The target was a cupin domain protein from Pseudomonadota.

Target sequence: MSSNAVHRDPDAIEEEVVEVSGQHRARYQMLFSADRTKTDSLTCGIAIVRPGEPLPLHRHAHAEVYFALAGAALVTVDGKDHELAEGQAIFIPGNLEHAVHAETEARLFFAFAADSYQEVRYVYLDDD

Starting nanobody, numbered sequentially along its chain: EVQLVESGGGLVQAGGSLRLSCVASGINISNDHMAWYRQPPGNERDWVATIIHSRTWYADSVKGRFTVSRDNAKNTLYLQMNSLEPEDTATYYCWDFTRLIWGQGTLVTVSS

Predicted complex (target, then binder):
């Protein structure tokens, strides 16, 4: 339970790089997550999607919102492609498979209704 | 049993052309998000080109010289490489983003 405002500046937050399915990498900056900030109820960050580093097809029980802060992305949800232009948002219902590609670097704000990122279990369907 | 197998690599002089093939078996790649990567000797794997349905995207270093395409009837992904330069020397890999599967690679050597 947070009783104070928490202020975060992305320019002061280090990128986290996580290997997905071996050599594939996901990049993000965590803005709010209870394991890293004194916050609750919302997990938010900035995904950094480069042409050679897409977010591969995955799902999770939590619904997710993307907002394109910079650049544009191709967001595939349940097999359908959506053009997400800079300044636009997309809501992704829970448990729907989605992937994110970008022709040039894109920065997407993301949010989950969860206390921390660790509560969001990512499932990569072809990743054993 | 599920495999991506690249071929078409070899030695070519600068300014020349090659076409690489990536043949898929055990899966149908016609609707998959596919890409080509390359690993120059002693370096990390670099992205080259992506194909998603009819959309294609290219790294700046190859734009205008390389073309990615696929032939769904042959379950094959292609990379047409024109105006080759010595810095294009690398092992080239195909990648299926949808299934998270790499091919084994094919070596391209461009001599000056």
């Amino acid at each position: 339970m947070s009783s104070n405002a928490v202020h975060r500046d992305p320019d002061a937050i280090e990128e986290e790089v996580v290997e997905v399915s071996g050599q594939h990498r996901a990049r993000y900056q965590m803005l709010f997550s209870a394991d890293r900030t004194k916050t609750d109820s919302l997990t938010c960050g900035i995904a950094i999607v480069r042409p050679g580093e897409p977010l591969p097809l995955h799902r999770h029980a939590h619904a997710e919102v993307y907002f394109a802060l910079a650049g544009a992305a191709l967001v595939t949800v349940d097999g359908k492609d959506h053009e997400l232009a800079e300044g636009q948002a997309i809501f992704i219902p829970g448990n729907l498979e989605h992937a994110v590609h970008a022709e040039t670097e894109a920065r997407l704000f993301f949010a989950f209704a969860a206390d921390s990122y660790q509560e969001v279990r990512y499932v990569y369907l072809d990743d054993d | 049993e599920v495999q991506l197998v690249e071929s078409g690599g070899g030695l070519v002089q600068a300014g020349g052309s090659l076409r690489l093939s990536c043949v898929a078996s055990g899966i149908n790649i016609s609707n998959d998000h596919m890409a080509w990567y390359r690993q120059p000797p002693g370096n990390e794997r670099d992205w080259v080109a992506t194909i998603i349905h009819s959309r294609t995207w290219y790294a700046d270093s190859v734009k205008g010289r390389f073309t990615v395409s696929r032939d769904n009837a042959k379950n094959t992904l292609y990379l047409q490489m024109n105006s080759l330069e010595p810095e294009d020397t690398a092992t080239y890999y195909c990648w299926d983003f949808t299934r998270l599967i790499w091919g084994q690679g094919t070596l391209v050597t461009v001599s000056s």

All structures and binding outcomes described here were computed by a predictive model, not measured.

## Round 1: His53Arg

Predicted binding strength for the His53Arg variant seemed about level with the reference, the best design so far, which here was the starting nanobody. In the binder's CDR2 loop, His53 had only grazed the target's Asp81, whereas arginine formed a salt bridge with it. Exposed charge pairs often gain little because water already stabilizes both partners, which may explain the tie. His53 was kept.

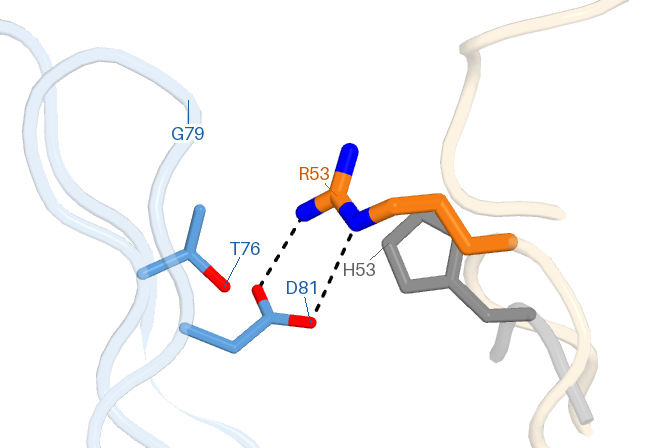
His53Arg beside target Thr76, Gly79 and Asp81, with the old side chain gray, the new one orange and target residues blue. The close-ups each come from a single predicted structure, whose polar contacts are dashed; only those that persist from model to model count as bonds in the text.

## Round 2: Leu100Phe

With Leu100Phe in place, the binder was predicted to outperform the reference. Leu100, in CDR3, had rested against the target's Ser21, Pro56 and Tyr124. Phenylalanine kept the proline and tyrosine contacts and traded Ser21 for Arg25 and Asp126, so its broad, nonpolar ring probably covered this patch better. Elsewhere, binder Trp95 gained packing on target Gln23, while binder Tyr37 lost its packing on target Gly52. The variant became the reference.

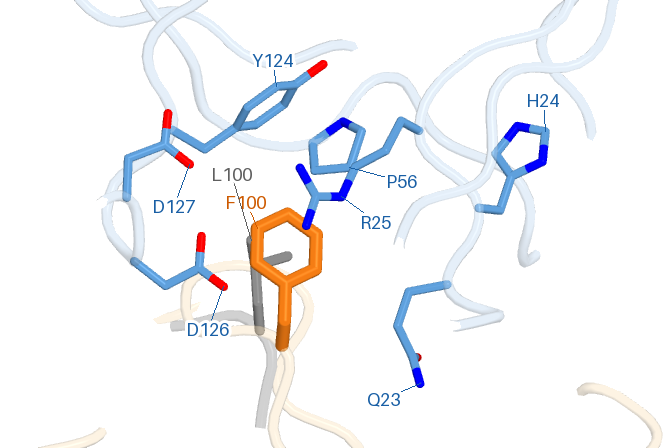
Leu100Phe with target residues including Arg25, Pro56, Tyr124 and Asp126.

## Round 3: Trp95Ser

Once Trp95Ser was introduced, the nanobody became a weaker binder in the model. The large CDR3 tryptophan had lain against the target's Gln23, which serine could scarcely reach. Binder Tyr37 regained its packing on target Gly52, but that apparently did not make up for the lost surface. Trp95 stayed.

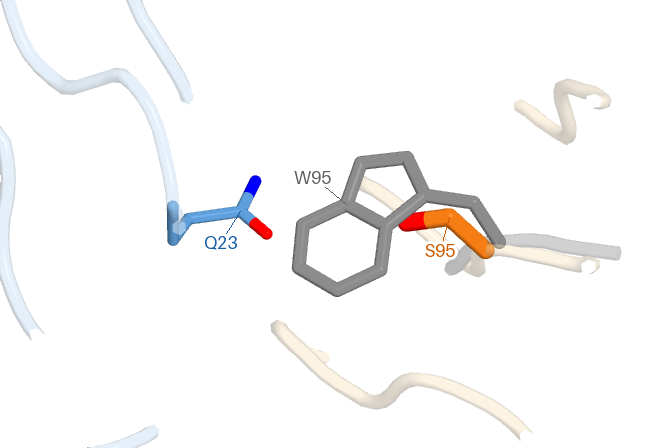
Trp95Ser next to target Gln23.

## Round 4: Thr50Met

Computed binding strength for the Thr50Met variant fell far below that of the reference. Thr50, in CDR2, had made only glancing contact with the target's His101, and with methionine the model could not place the binder reliably. The longer side chain may have run out of room, although the contacts could not establish this. Threonine was retained.

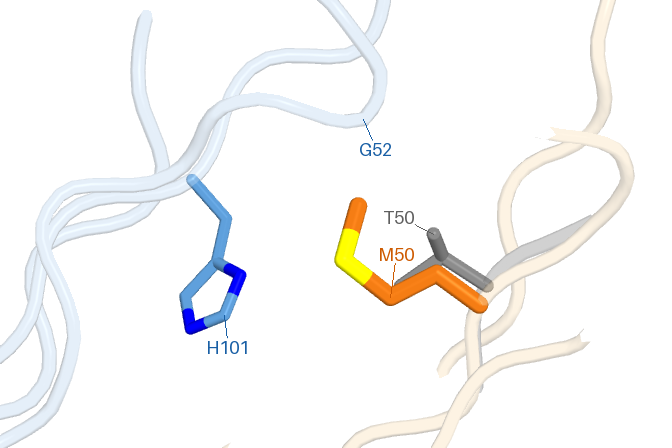
Thr50Met near target Gly52 and His101.

## Round 5: Phe97Gly

With Phe97Gly in place, the binder underperformed the reference by a wide predicted margin. The CDR3 phenylalanine had packed against the target's Gly52, Pro54 and His101, and no dependable arrangement emerged without it. Glycine removes the whole side chain and loosens the backbone, and either effect could have contributed. Phe97 remained.

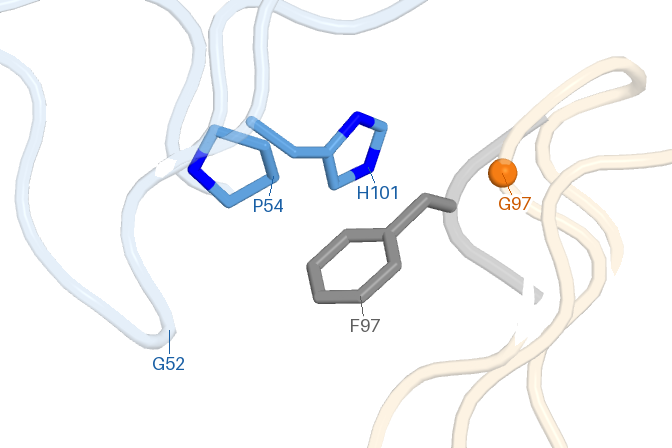
Phe97Gly with target Gly52, Pro54 and His101.

## Round 6: Trp57His

Once Trp57His was introduced, the nanobody was expected to be a much weaker binder. Trp57, in CDR2, had covered the target's Leu74, His101, Ala102 and Glu103, but the histidine variant's position on the target was uncertain. Histidine's ring is more polar, plausibly a poor match for the nonpolar leucine and alanine. The substitution was dropped.

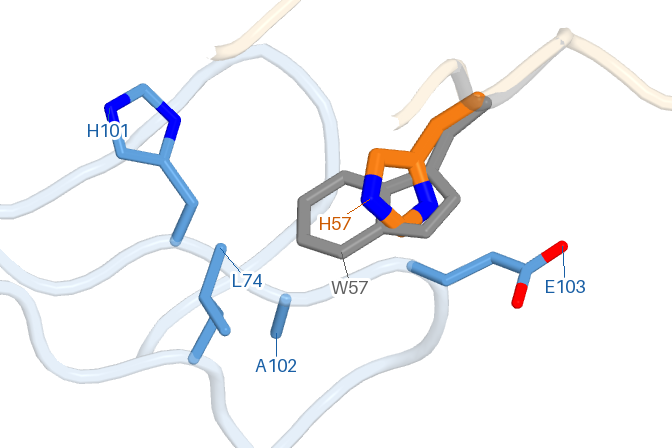
Trp57His, with the variant laid onto the earlier design's pose, beside target Leu74, His101, Ala102 and Glu103.

## Round 7: Phe100Tyr

Modelled binding strength for the Phe100Tyr variant was lower than for the reference. Tyrosine still met the target's Pro56 and Asp126 but lost the packing against Arg25 and Tyr124. Its only addition is a hydroxyl, which may have pushed the ring out of its better position. Phe100 was kept.

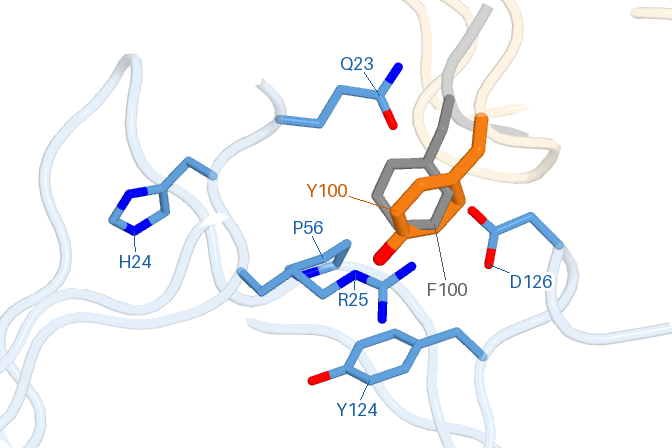
Phe100Tyr among target residues including Arg25, Pro56, Tyr124 and Asp126.

## Round 8: His33Tyr

With His33Tyr in place, the binder was predicted to fall far short of the reference. His33, in CDR1, had packed against the target's Thr76 and His101 and hydrogen-bonded to the latter. Tyrosine still touched His101 but bonded to Thr76 and Asp81 instead. Binder Trp57 also lost contact with target Leu74, while binder Phe100 picked up target Gln23. The longer side chain seemed to disturb a close fit that its new hydrogen bonds could not replace, and His33 stayed.

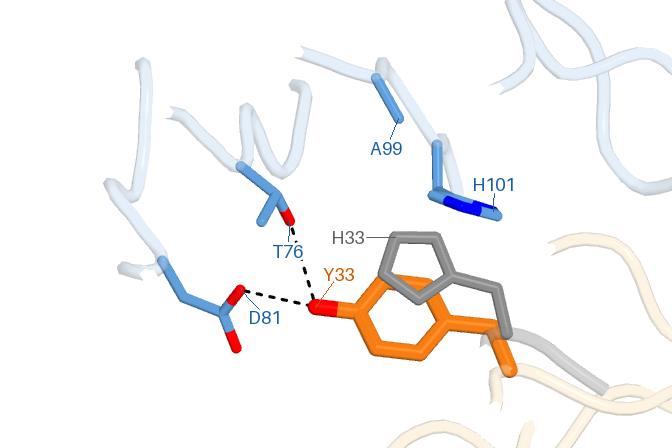
His33Tyr with target Thr76, Asp81, Ala99 and His101.

## Round 9: Phe97Tyr

Once Phe97Tyr was introduced, the nanobody became a weaker binder by prediction. The ring held on to the target's Pro54 and His101 but left Gly52. Binder Trp95 lost its packing on target Gln23, and binder Phe100 exchanged target Arg25 for Ser21. Accommodating the hydroxyl may have shifted CDR3 as a whole, so phenylalanine remained.

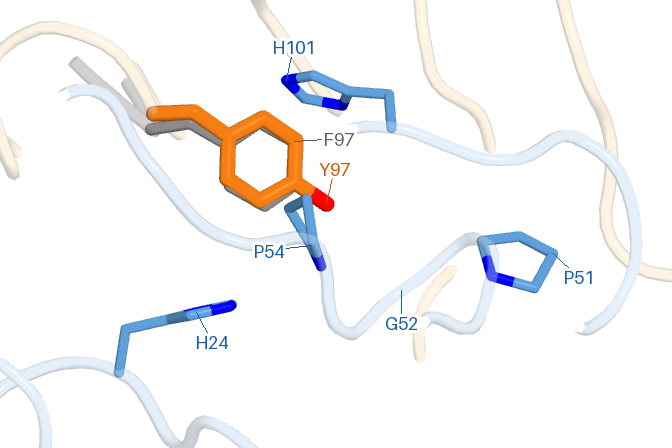
Phe97Tyr with target residues including Gly52, Pro54 and His101.

## Round 10: Arg99Asn

Binding for the Arg99Asn variant was computed to be weaker than for the reference. Arg99, in CDR3, had merely brushed the target's Leu125 and Asp126, and asparagine brushed only Leu125. The binder's framework residue Trp102 also lost a hydrogen bond to target Gln23. Such light direct contacts explained little, though arginine may have supported the loop or attracted the nearby aspartate. Arg99 was retained.

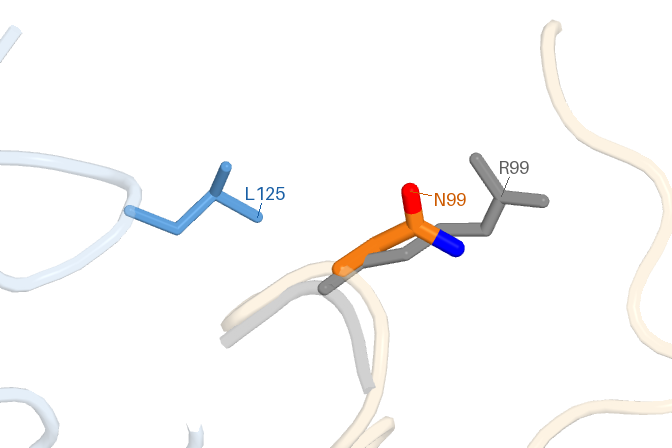
Arg99Asn near target Leu125, with the old binder laid onto the new pose.

## Round 11: Ile52Leu

With Ile52Leu in place, the binder did far worse than the reference in the prediction. Ile52, in CDR2, had sat against the target's Leu74 and His101, and leucine yielded no trustworthy complex. The two side chains are equally large and similarly hydrophobic but branch at different carbons, which suggested that shape mattered here. Isoleucine stayed.

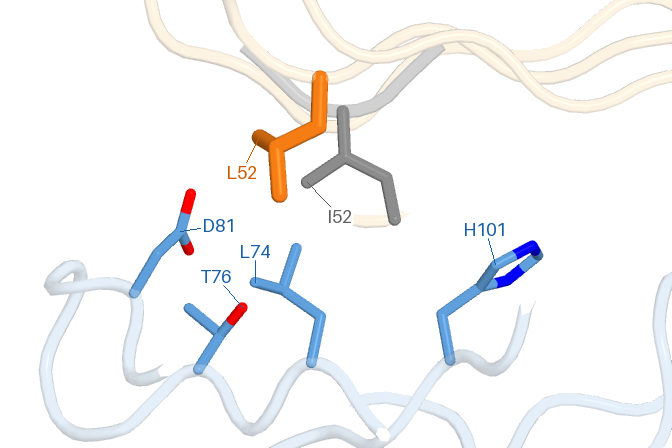
Ile52Leu beside target Leu74, Thr76, Asp81 and His101.

## Round 12: Arg55Phe

Once Arg55Phe was introduced, the nanobody became a tighter binder in the model. Arg55, in CDR2, had packed against the target's Leu74 and Glu83 and formed a salt bridge with the glutamate. Phenylalanine gave up that bridge, kept both packing contacts and extended to Asp81. Covering the leucine and the carbon portions of the acidic side chains was apparently worth more than the charge pair. This variant, which also carried Leu100Phe, became the reference.

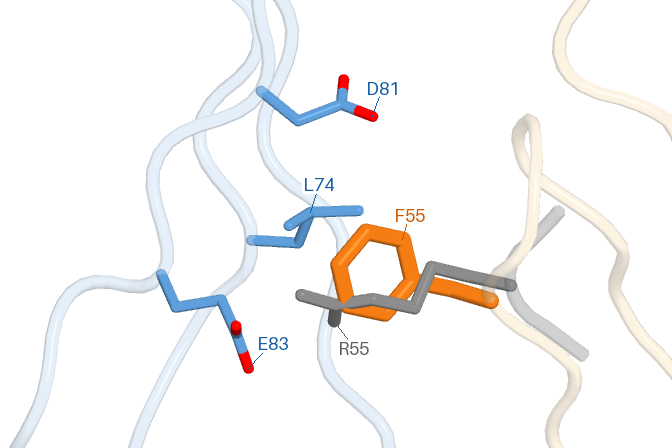
Arg55Phe with target Leu74, Asp81 and Glu83.

## Round 13: Phe97Val

Predicted binding strength for the Phe97Val variant was far lower than for the reference. Valine met the target's Pro56 in place of Gly52, Pro54 and His101, and binder Trp95 and Trp102 both lost their hold on target Gln23. Taken with the glycine and tyrosine results, this suggested a need for both the reach of a ring and an unsubstituted tip. Phe97 was kept.

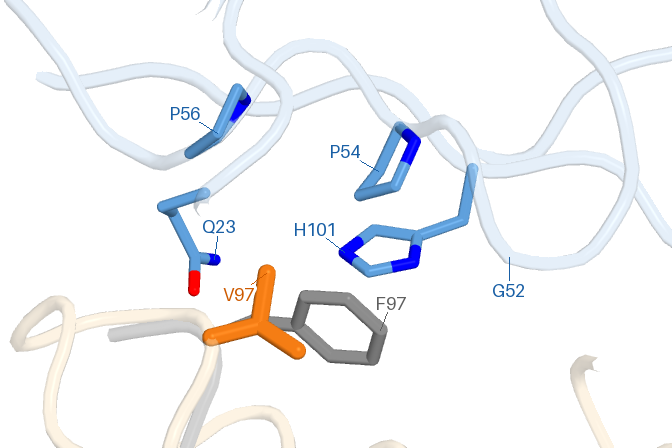
Phe97Val with target Gln23, Gly52, Pro54, Pro56 and His101.

## Round 14: Trp57Phe

With Trp57Phe in place, the binder was expected to outperform the reference. Phenylalanine preserved the packing against the target's Leu74, His101, Ala102 and Glu103. That glutamate also gained a backbone hydrogen bond with binder Tyr58 and a salt bridge with the binder's framework residue Lys63. A smaller ring may have let this edge settle closer, provided it was nonpolar, as the earlier histidine was not. The variant became the reference.

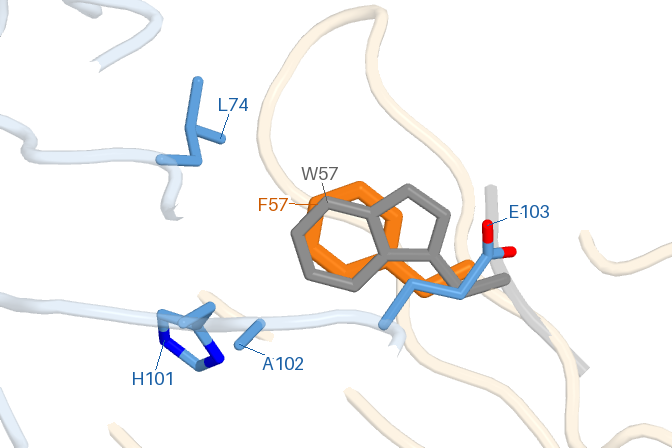
Trp57Phe against target Leu74, His101, Ala102 and Glu103.

## Round 15: Ile52Asn

Once Ile52Asn was introduced, the modelled nanobody became a much weaker binder. Isoleucine's packing against the target's Leu74 and His101 gave way to a complex that could not be predicted with confidence. Asparagine is polar and, like leucine, lacks isoleucine's branch next to the backbone, so both results pointed to a demand for a particular nonpolar shape. Ile52 remained.

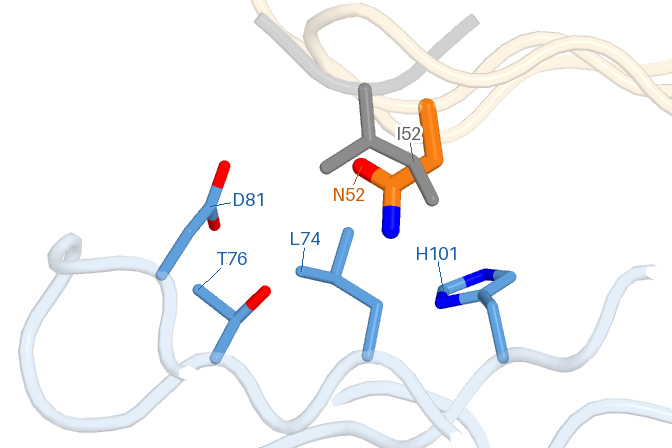
Ile52Asn near target Leu74, Thr76, Asp81 and His101.

## Round 16: Tyr58Trp

Computed binding strength for the Tyr58Trp variant seemed roughly level with the reference. Both residues at this CDR2 position made the same backbone hydrogen bond with the target's Glu103, which probably explained why exchanging the ring mattered so little. Tyr58 was kept.

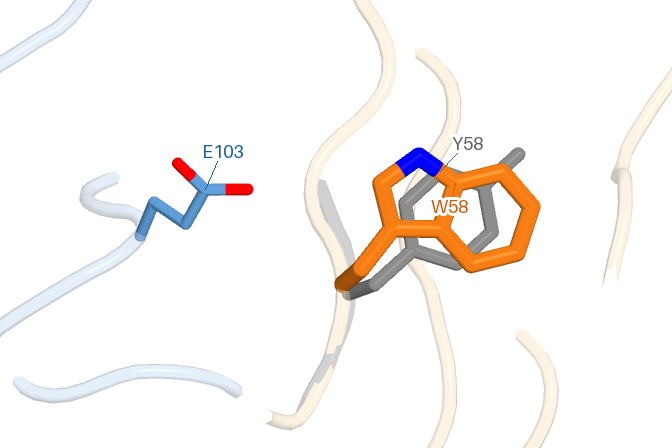
Tyr58Trp beside target Glu103.

## The final design

The best design was the one from round 14, carrying Arg55Phe + Trp57Phe + Leu100Phe. It was predicted to bind far better than the starting nanobody, with a confidently modelled interface.

Final sequence: EVQLVESGGGLVQAGGSLRLSCVASGINISNDHMAWYRQPPGNERDWVATIIHSFTFYADSVKGRFTVSRDNAKNTLYLQMNSLEPEDTATYYCWDFTRFIWGQGTLVTVSS

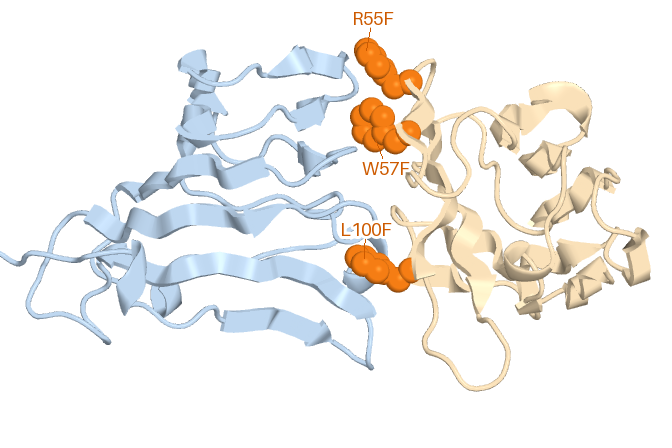
The whole final complex, with the target pale blue, the binder pale orange and side chains that differ from the start shown as orange spheres.

## What the target wants from a binder

The predictions favored close, largely nonpolar packing around the target's Leu74 and His101. On the binder, this meant isoleucine at 52 and phenylalanine at 55 and 57, together with a histidine at 33 to hydrogen-bond to target His101 and a compact threonine at 50.

In CDR3, they favored phenylalanine at 97 against target Gly52, Pro54 and His101, and another at 100 against target Arg25, Pro56, Tyr124 and Asp126. Binder Trp95 and Trp102 held target Gln23, and Arg99 was worth keeping despite its slight contact. Binder positions 53 and 58 each tolerated the one alternative tried.

The predictions argued against adding hydroxyls to the binder's rings at 97 and 100, shrinking 95 or 97, lengthening 33 or 50, and placing polar residues at 52 or 57. Even leucine at 52 fared badly. Salt bridges were an unreliable guide: gaining one at 53 made little difference, while trading one for ring packing at 55 improved predicted binding.